A binder to this bacterial YdhG-like domain-containing protein faces a mixed surface of strands and loops. It must cover nonpolar groups while giving the neighbouring hydroxyls, histidines and lysines either partners or room for water.

Target sequence: MALTEFKTIDDYLASLSEENKAGVRAICDAIKRAVPEAEGVISYQIPAFRHNGGWIFYVSAHKDHYSLSCPPPIPSFEAFKDELARYAKTKSALKLPKKELLPIRLIETMAALHARYNLEQAGKKRGKA

The starting binder, a two-helix miniprotein of 63 residues: SEEEAELEEAFINELEFIAEVFEELLENYGGEEAEYLRKMLAKAFARAYRKYRKKREELYESQ

Folding the sequences together gives this model.
């Protein structure tokens, strides 16, 4: 299999099985619904969404799970600690098992929180000027 | 200083994030594809380091 440099989220989706494509699309759609102004790009060969100079989420499909990830700090990991306790999680990533329904509403809420956080951080930079 | 420590912490966090992303990607590939991903990983680390160095230089220039 030839692996090529992806330039767009559609390029990444085209590389996936139909199951993985559907899951990644559902997660990406949830992020865009929560943060319509977010820019979707490819970063590190996977879909990523950014807003106001900060990342909201990176999204990727793997053998048994989808990953939602972000460079720390990740405010939603603390804010929704109880809701996320059922999932495998690292400092940077949340792993969503494919065998379970995706927590779409929670994903939307987490994305919105990250968008607000990014806006607040952008405001602090302006205030220092 | 606190600002220098914050920049370094952010840089280390970014390196760990990059490593985690590529580690998961590499779970699905071997051979030529894995070699390609490792080259991309190395480039991603280099880019992150250059960004950190530039921000550090900007910090010193603003003092």
């Amino acid at each position: 299999m030839a692996l090529t440099e992806f330039k767009t989220i559609d390029d990444y989706l085209a590389s996936l099985s139909e199951e993985n494509k559907a899951g990644v699309r559902a997660i990406c759609d949830a992020i865009k619904r929560a943060v319509p102004e977010a820019e979707g790009v490819i970063s590190y060969q996977i879909p990523a969404f950014r807003h106001n100079g900060g990342w909201i989420f990176y999204v990727s499909a793997h053998k048994d799970h989808y990953s939602l990830s972000c460079p720390p700090p990740i405010p939603s990991f603390e804010a929704f600690k109880d809701e996320l306790a059922r999932y495998a999680k690292t400092k940077s990533a949340l792993k969503l098992p494919k065998k379970e329904l995706l927590p779409i509403r929670l994903i939307e809420t987490m994305a919105a929180l990250h968008a607000r956080y990014n806006l607040e951080q952008a405001g602090k930079k302006r205030g220092k000027a | 200083s606190e600002e220098e420590a914050e920049l370094e912490e952010a840089f280390i966090n970014e390196l760990e994030f990059i490593a985690e992303v590529f580690e998961e990607l590499l779970e699905n590939y071997g051979g030529e594809e894995a070699e390609y991903l490792r080259k991309m990983l190395a480039k991603a680390f280099a880019r992150a380091y250059r960004k950190y160095r530039k921000k550090r230089e900007e910090l010193y220039e603003s003092q």

Each variant is made from, and compared with, the best design so far, called the template. All structures and binding effects are computed rather than measured, and may be mistaken.

## Positions 14 and 40

What follows from leucine in place of both Glu14 and Met40 in the binder?

A predicted gain, making this variant the template. Glu14 only grazes the target's Tyr44, whereas Leu14 rests against its Pro71, plausibly a better nonpolar match. Residue 40 meets target Gln45 either way. Neither substitution is tested alone.

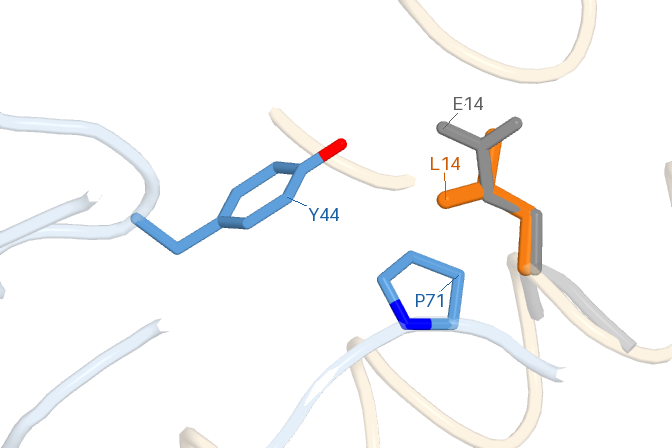
Leucine (orange) in place of Glu14 (gray), with target Tyr44 and Pro71 (blue). Each close-up shows one of several predicted models, with close polar atoms joined by dashes; the discussion ignores those that don't recur across predictions.

## Positions 33 and 39

How does the binder fare with glycine in place of Glu33 and arginine in place of Lys39?

Predicted binding is about level, and the template stays. Gly33 gives up most of the contact with target Leu3, suggesting that it contributes little. Neither side chain at 39 steadily touches the target.

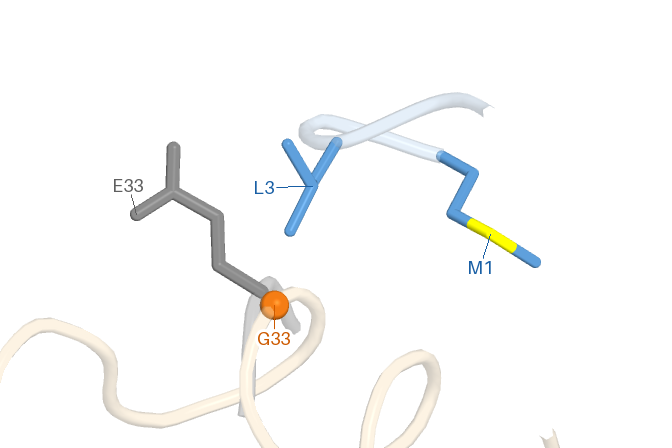
Glycine in place of Glu33, with target Met1 and Leu3.

## Positions 2, 28 and 36

What about glutamine in place of Glu2, threonine in place of Asn28 and phenylalanine in place of Tyr36?

Together they bring a predicted gain and enter the template. Phe36 lies along target Leu3, Thr4 and Glu5 as tyrosine does, minus a hydrogen bond to the Glu5 backbone. Thr28 only brushes target His62, and residue 2 has no steady partner. These contacts leave the gain unexplained.

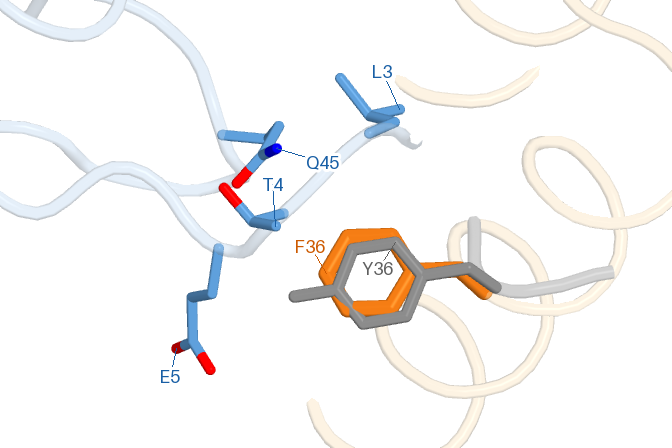
Phenylalanine in place of Tyr36, with target Leu3, Thr4 and Glu5.

## Positions 17 and 24

What happens with leucine in place of both Phe17 and Glu24?

The predicted loss is large, with no reliable binding arrangement. In the template, Phe17 nestles among target Tyr44, Tyr58, Ser69, Cys70, Pro71 and Ser92. Glu24 hydrogen-bonds to target His62, His65 and Ser67 and pairs with Lys95. Leucine cannot make those polar bonds and may fit the pocket poorly.

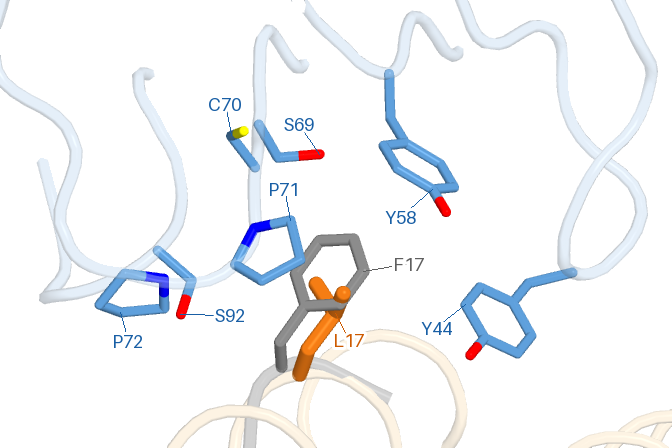
Leucine in place of Phe17, overlaid on the template's pose, with target Tyr44, Tyr58 and Pro71.

## Positions 9 and 17

What do arginine in place of Glu9 and methionine in place of Phe17 do?

The prediction hardly moves, so the template is kept. Met17 reaches the same target residues as phenylalanine, suggesting that a flexible nonpolar chain can stand in for the ring. Residue 9 has no steady contact.

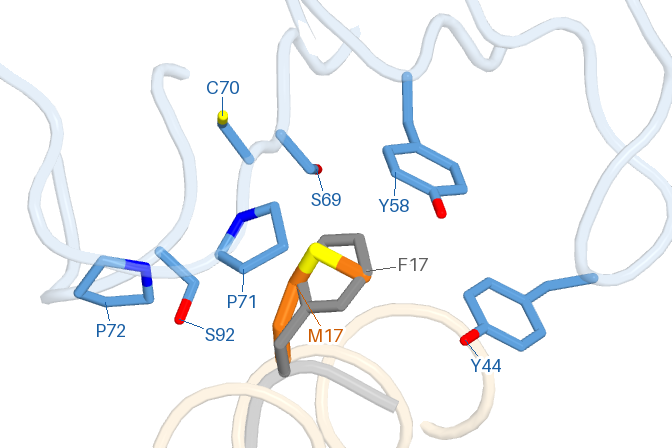
Methionine in place of Phe17, with target Tyr44, Tyr58 and Pro71.

## Positions 20 and 36

What comes of aspartate in place of Glu20 and leucine in place of Phe36?

A predicted loss. Asp20 keeps the charge but, one carbon shorter, loses the hydrogen bond and packing with target Thr90. Leu36 meets target Leu3 and Thr4 but no longer Glu5. Reduced reach could matter at either position.

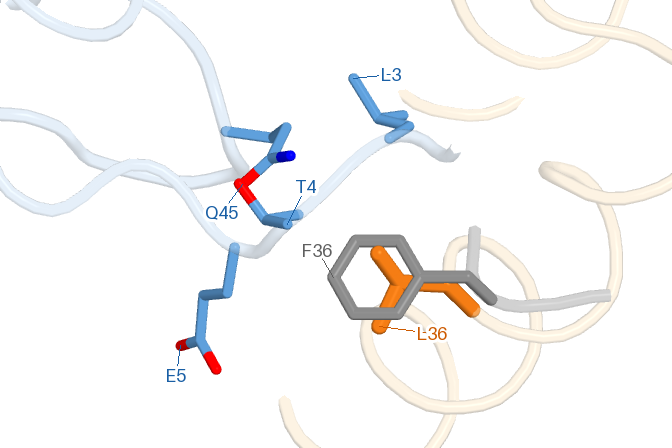
Leucine in place of Phe36, with target Leu3, Thr4 and Glu5.

## Positions 18, 20 and 21

How do phenylalanine in place of Ile18, histidine in place of Glu20 and threonine in place of Val21 fare?

This first-helix variant shows a predicted loss. Residue 18 still meets target Tyr44, but His20 lacks the bond to target Thr90, and the more polar Thr21 scarcely reaches target Ile46. Contacts shift elsewhere too, with Phe17 leaving Tyr44, so no single cause stands out.

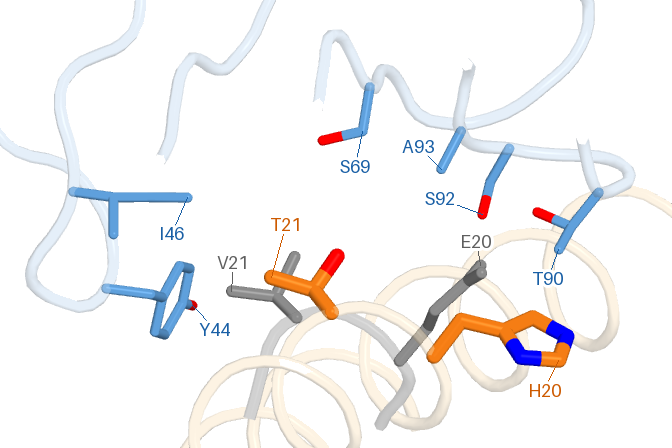
Histidine in place of Glu20 and threonine in place of Val21, with target Ile46 and Thr90.

## Positions 19 and 45

What is the effect of leucine in place of both Ala19 and Phe45?

The pair gives a predicted gain and is carried forward. Neither position steadily touches the target, and the binder even sheds contacts: Leu14 with target Pro71, Val21 with target Ile46, and Glu24's hydrogen bond to target His62. The interface offers no explanation, though the binder's own helices might pack better.

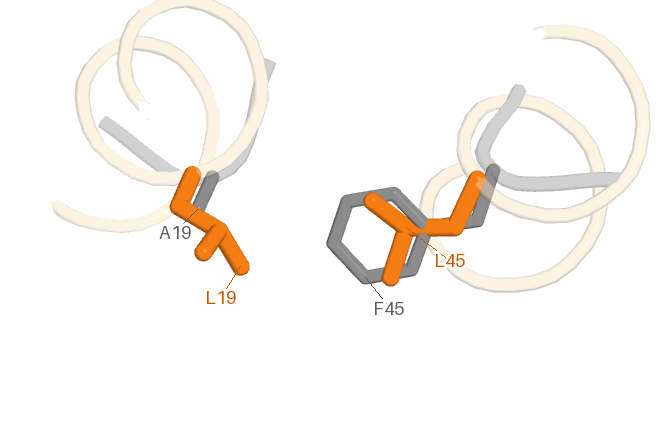
Leucine in place of Ala19 and Phe45, with no target residue close enough to draw.

## Positions 36 and 49

What about alanine in place of Phe36 and arginine in place of Tyr49?

The result is a predicted loss. Ala36 retains target Leu3 but lets go of Thr4 and Glu5, probably because a methyl group cannot span that stretch. Residue 49 has no steady target contact, though it could affect the fold.

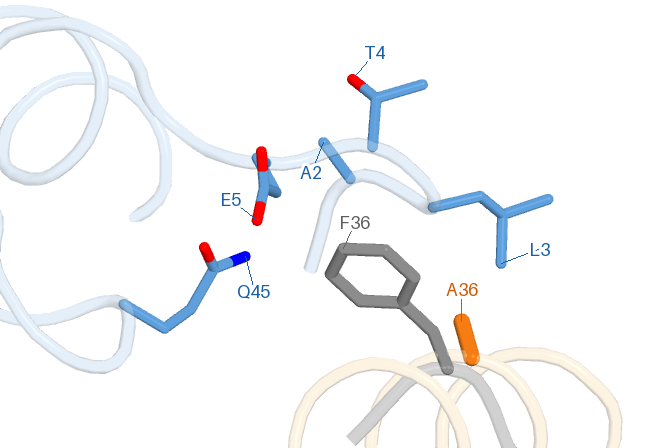
Alanine in place of Phe36, with target Leu3, Thr4 and Glu5.

## Positions 17 and 29

What follows from tyrosine in place of Phe17 and glutamate in place of Tyr29?

A large predicted loss, and the binder cannot be placed with confidence. Tyr17's added hydroxyl may be hard to accommodate in the pocket. The binder's loop also loses the ring that rests on target Met1, which could contribute.

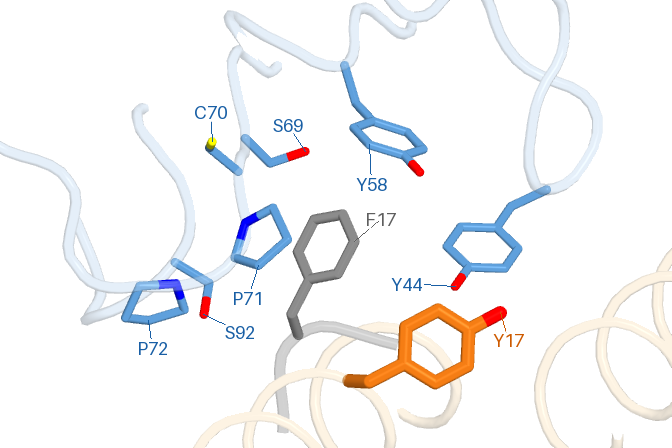
Tyrosine in place of Phe17, overlaid on the template's pose, with target Tyr44, Tyr58 and Ser69.

## Positions 16 and 24

How does the binder respond to arginine in place of Glu16 and tyrosine in place of Glu24?

It takes a predicted loss. Arg16 sets a positive charge beside target Lys91, where glutamate forms a salt bridge. Tyr24 finds hydrogen bonds to target Tyr12 and the Ala61 backbone but abandons His65, Ser67 and Lys95. The new bonds apparently do not compensate.

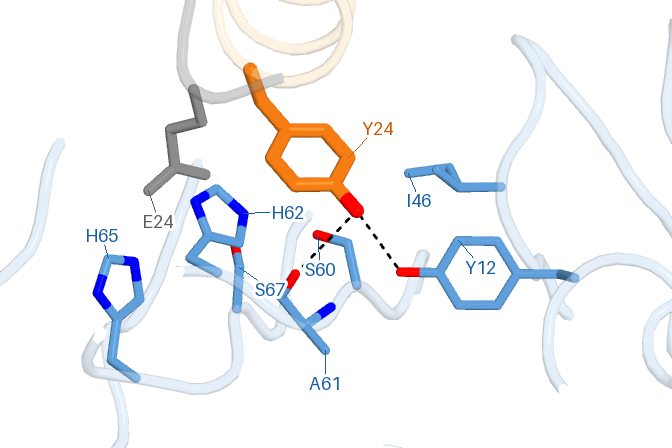
Tyrosine in place of Glu24, with target Tyr12, Ala61, His65 and Ser67.

## Positions 20 and 28

What happens with glutamine in place of Glu20 and isoleucine in place of Thr28?

A loss is predicted. Gln20 hydrogen-bonds to target Thr90 and Ser92 but is uncharged, while Ile28 trades a hydrogen bond to target His62 for packing. Glu24 also loses its links to target His65 and Lys95, so a weakened polar network may be responsible.

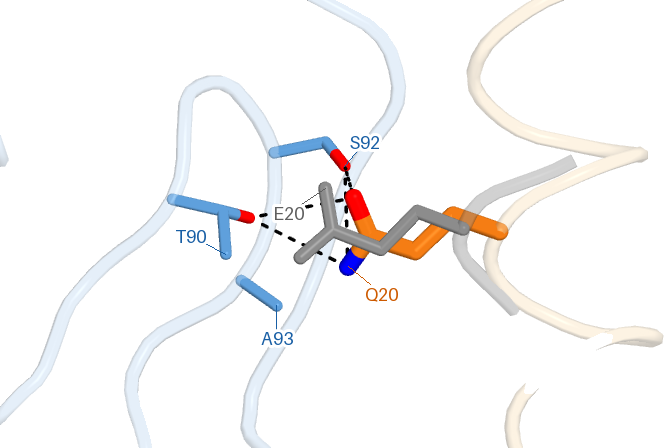
Glutamine in place of Glu20, with target Thr90 and Ser92.

## Positions 17, 18 and 25

What comes of leucine in place of Phe17, with valine in place of both Ile18 and Leu25?

They produce a large predicted loss, without a dependable modelled complex. All three side chains shrink, possibly loosening the fit in the pocket and against target Tyr44 and Ile46. Both Leu17 variants so far fare badly, but neither isolates that substitution.

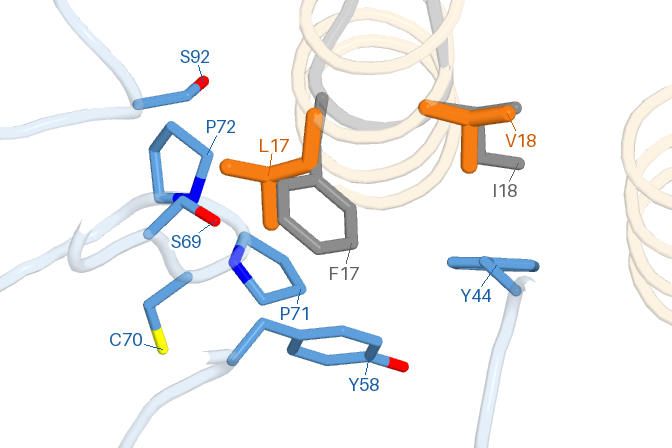
Leucine in place of Phe17 and valine in place of Ile18, overlaid on the template's pose, with target Tyr44 and Pro71.

## Positions 33 and 40

What do alanine in place of Glu33 and glutamate in place of Leu40 do?

These lead to a predicted loss. Leu40 lies against target Glu5, Tyr44 and Gln45, whereas Glu40 only skims Gln45, perhaps repelled by Glu5. Binder residues 33 and 29 also part from target Met1.

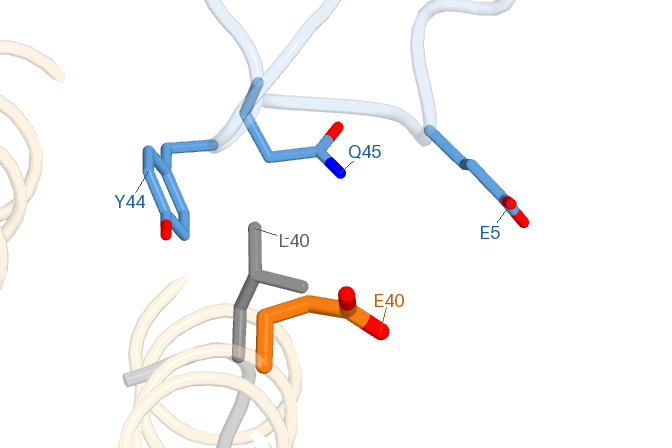
Glutamate in place of Leu40, with target Glu5, Tyr44 and Gln45.

## Positions 20, 29 and 40

How do lysine in place of Glu20, leucine in place of Tyr29 and phenylalanine in place of Leu40 fare?

Here the predicted loss is large. Lys20 forfeits the bond to target Thr90, Leu29 leaves target Met1, and Glu24's salt bridge to target Lys95 breaks. Phe40 keeps leucine's partners, so charge reversal near the target's lysines seems a likelier cause.

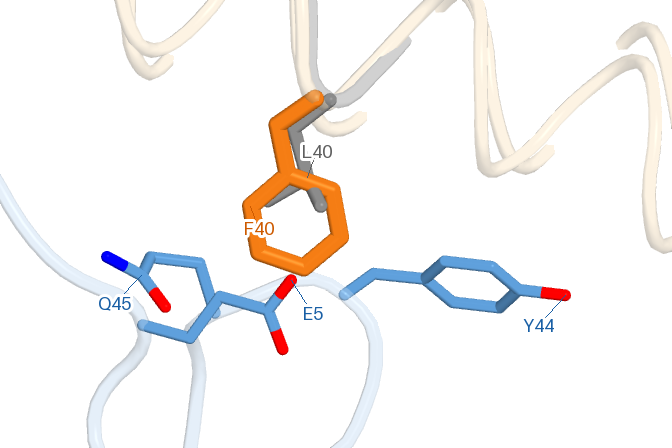
Phenylalanine in place of Leu40, with target Glu5, Tyr44 and Gln45.

## Positions 25 and 35

What about asparagine in place of Leu25 and alanine in place of Glu35?

A predicted loss follows. Leu25 sits against target Ile46, which Asn25 only brushes, and an amide probably suits that hydrocarbon poorly. Residue 35 makes no steady contact in either form.

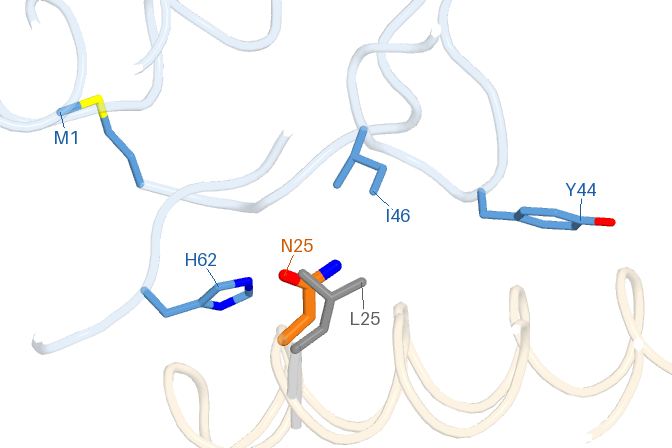
Asparagine in place of Leu25, with target Tyr44, Ile46 and His62.

## Positions 16, 17 and 25

What results from histidine in place of Glu16, aspartate in place of Phe17 and isoleucine in place of Leu25?

The variant suffers a large predicted loss, and its placement is uncertain. Burying aspartate's charge where phenylalanine sits is probably costly, and histidine cannot replace the salt bridge to target Lys91. Ile25's share is unknown.

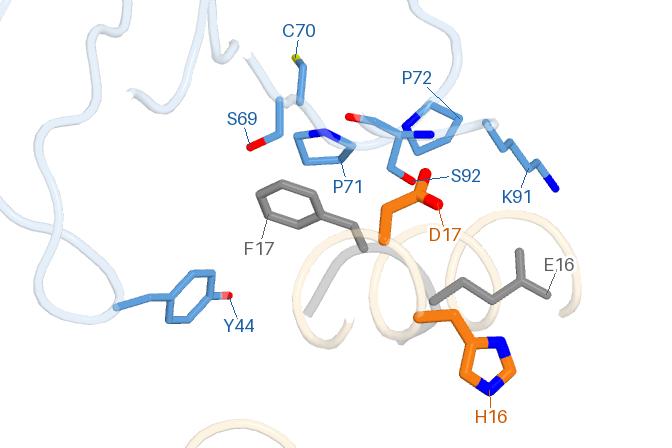
Aspartate in place of Phe17 and histidine in place of Glu16, overlaid on the template's pose, with target Tyr44, Pro71 and Lys91.

## What the target favors

The best design carries Gln2, Leu14, Leu19, Thr28, Phe36, Leu40 and Leu45. It shows a large predicted gain over the start, with a confidently modelled interface.

Final sequence: SQEEAELEEAFINLLEFILEVFEELLETYGGEEAEFLRKLLAKALARAYRKYRKKREELYESQ

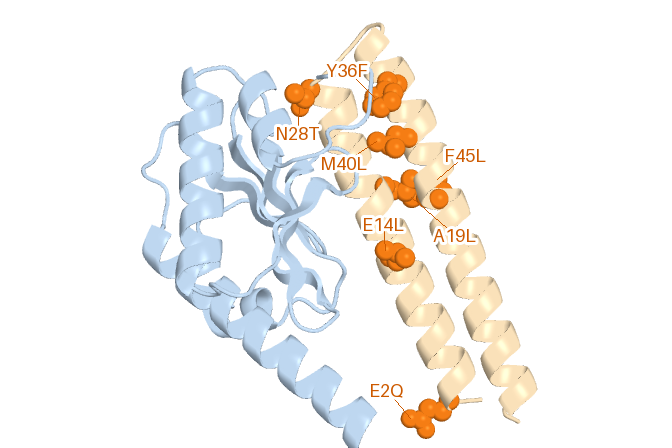
The final complex, with the target pale blue, the binder pale orange and the substituted side chains as orange spheres.

The predictions favor a first helix with phenylalanine, or methionine, at 17, in the target's pocket around Tyr44, Tyr58 and Pro71. Alongside, they favor glutamates at 16, 20 and 24, facing target Lys91, Thr90 and the His65, Ser67 and Lys95 group respectively. Nonpolar side chains extend the interface: Ile18 and Phe22 on target Tyr44, Leu25 on target Ile46, Phe36 along the target's N-terminal stretch, and Leu40 by target Gln45.

They disfavor leucine, tyrosine or aspartate at 17, shortening, neutralizing or reversing those glutamates, polar residues at 25 or 40, and smaller ones at 36. Each preference is inferred from substitutions made in combination.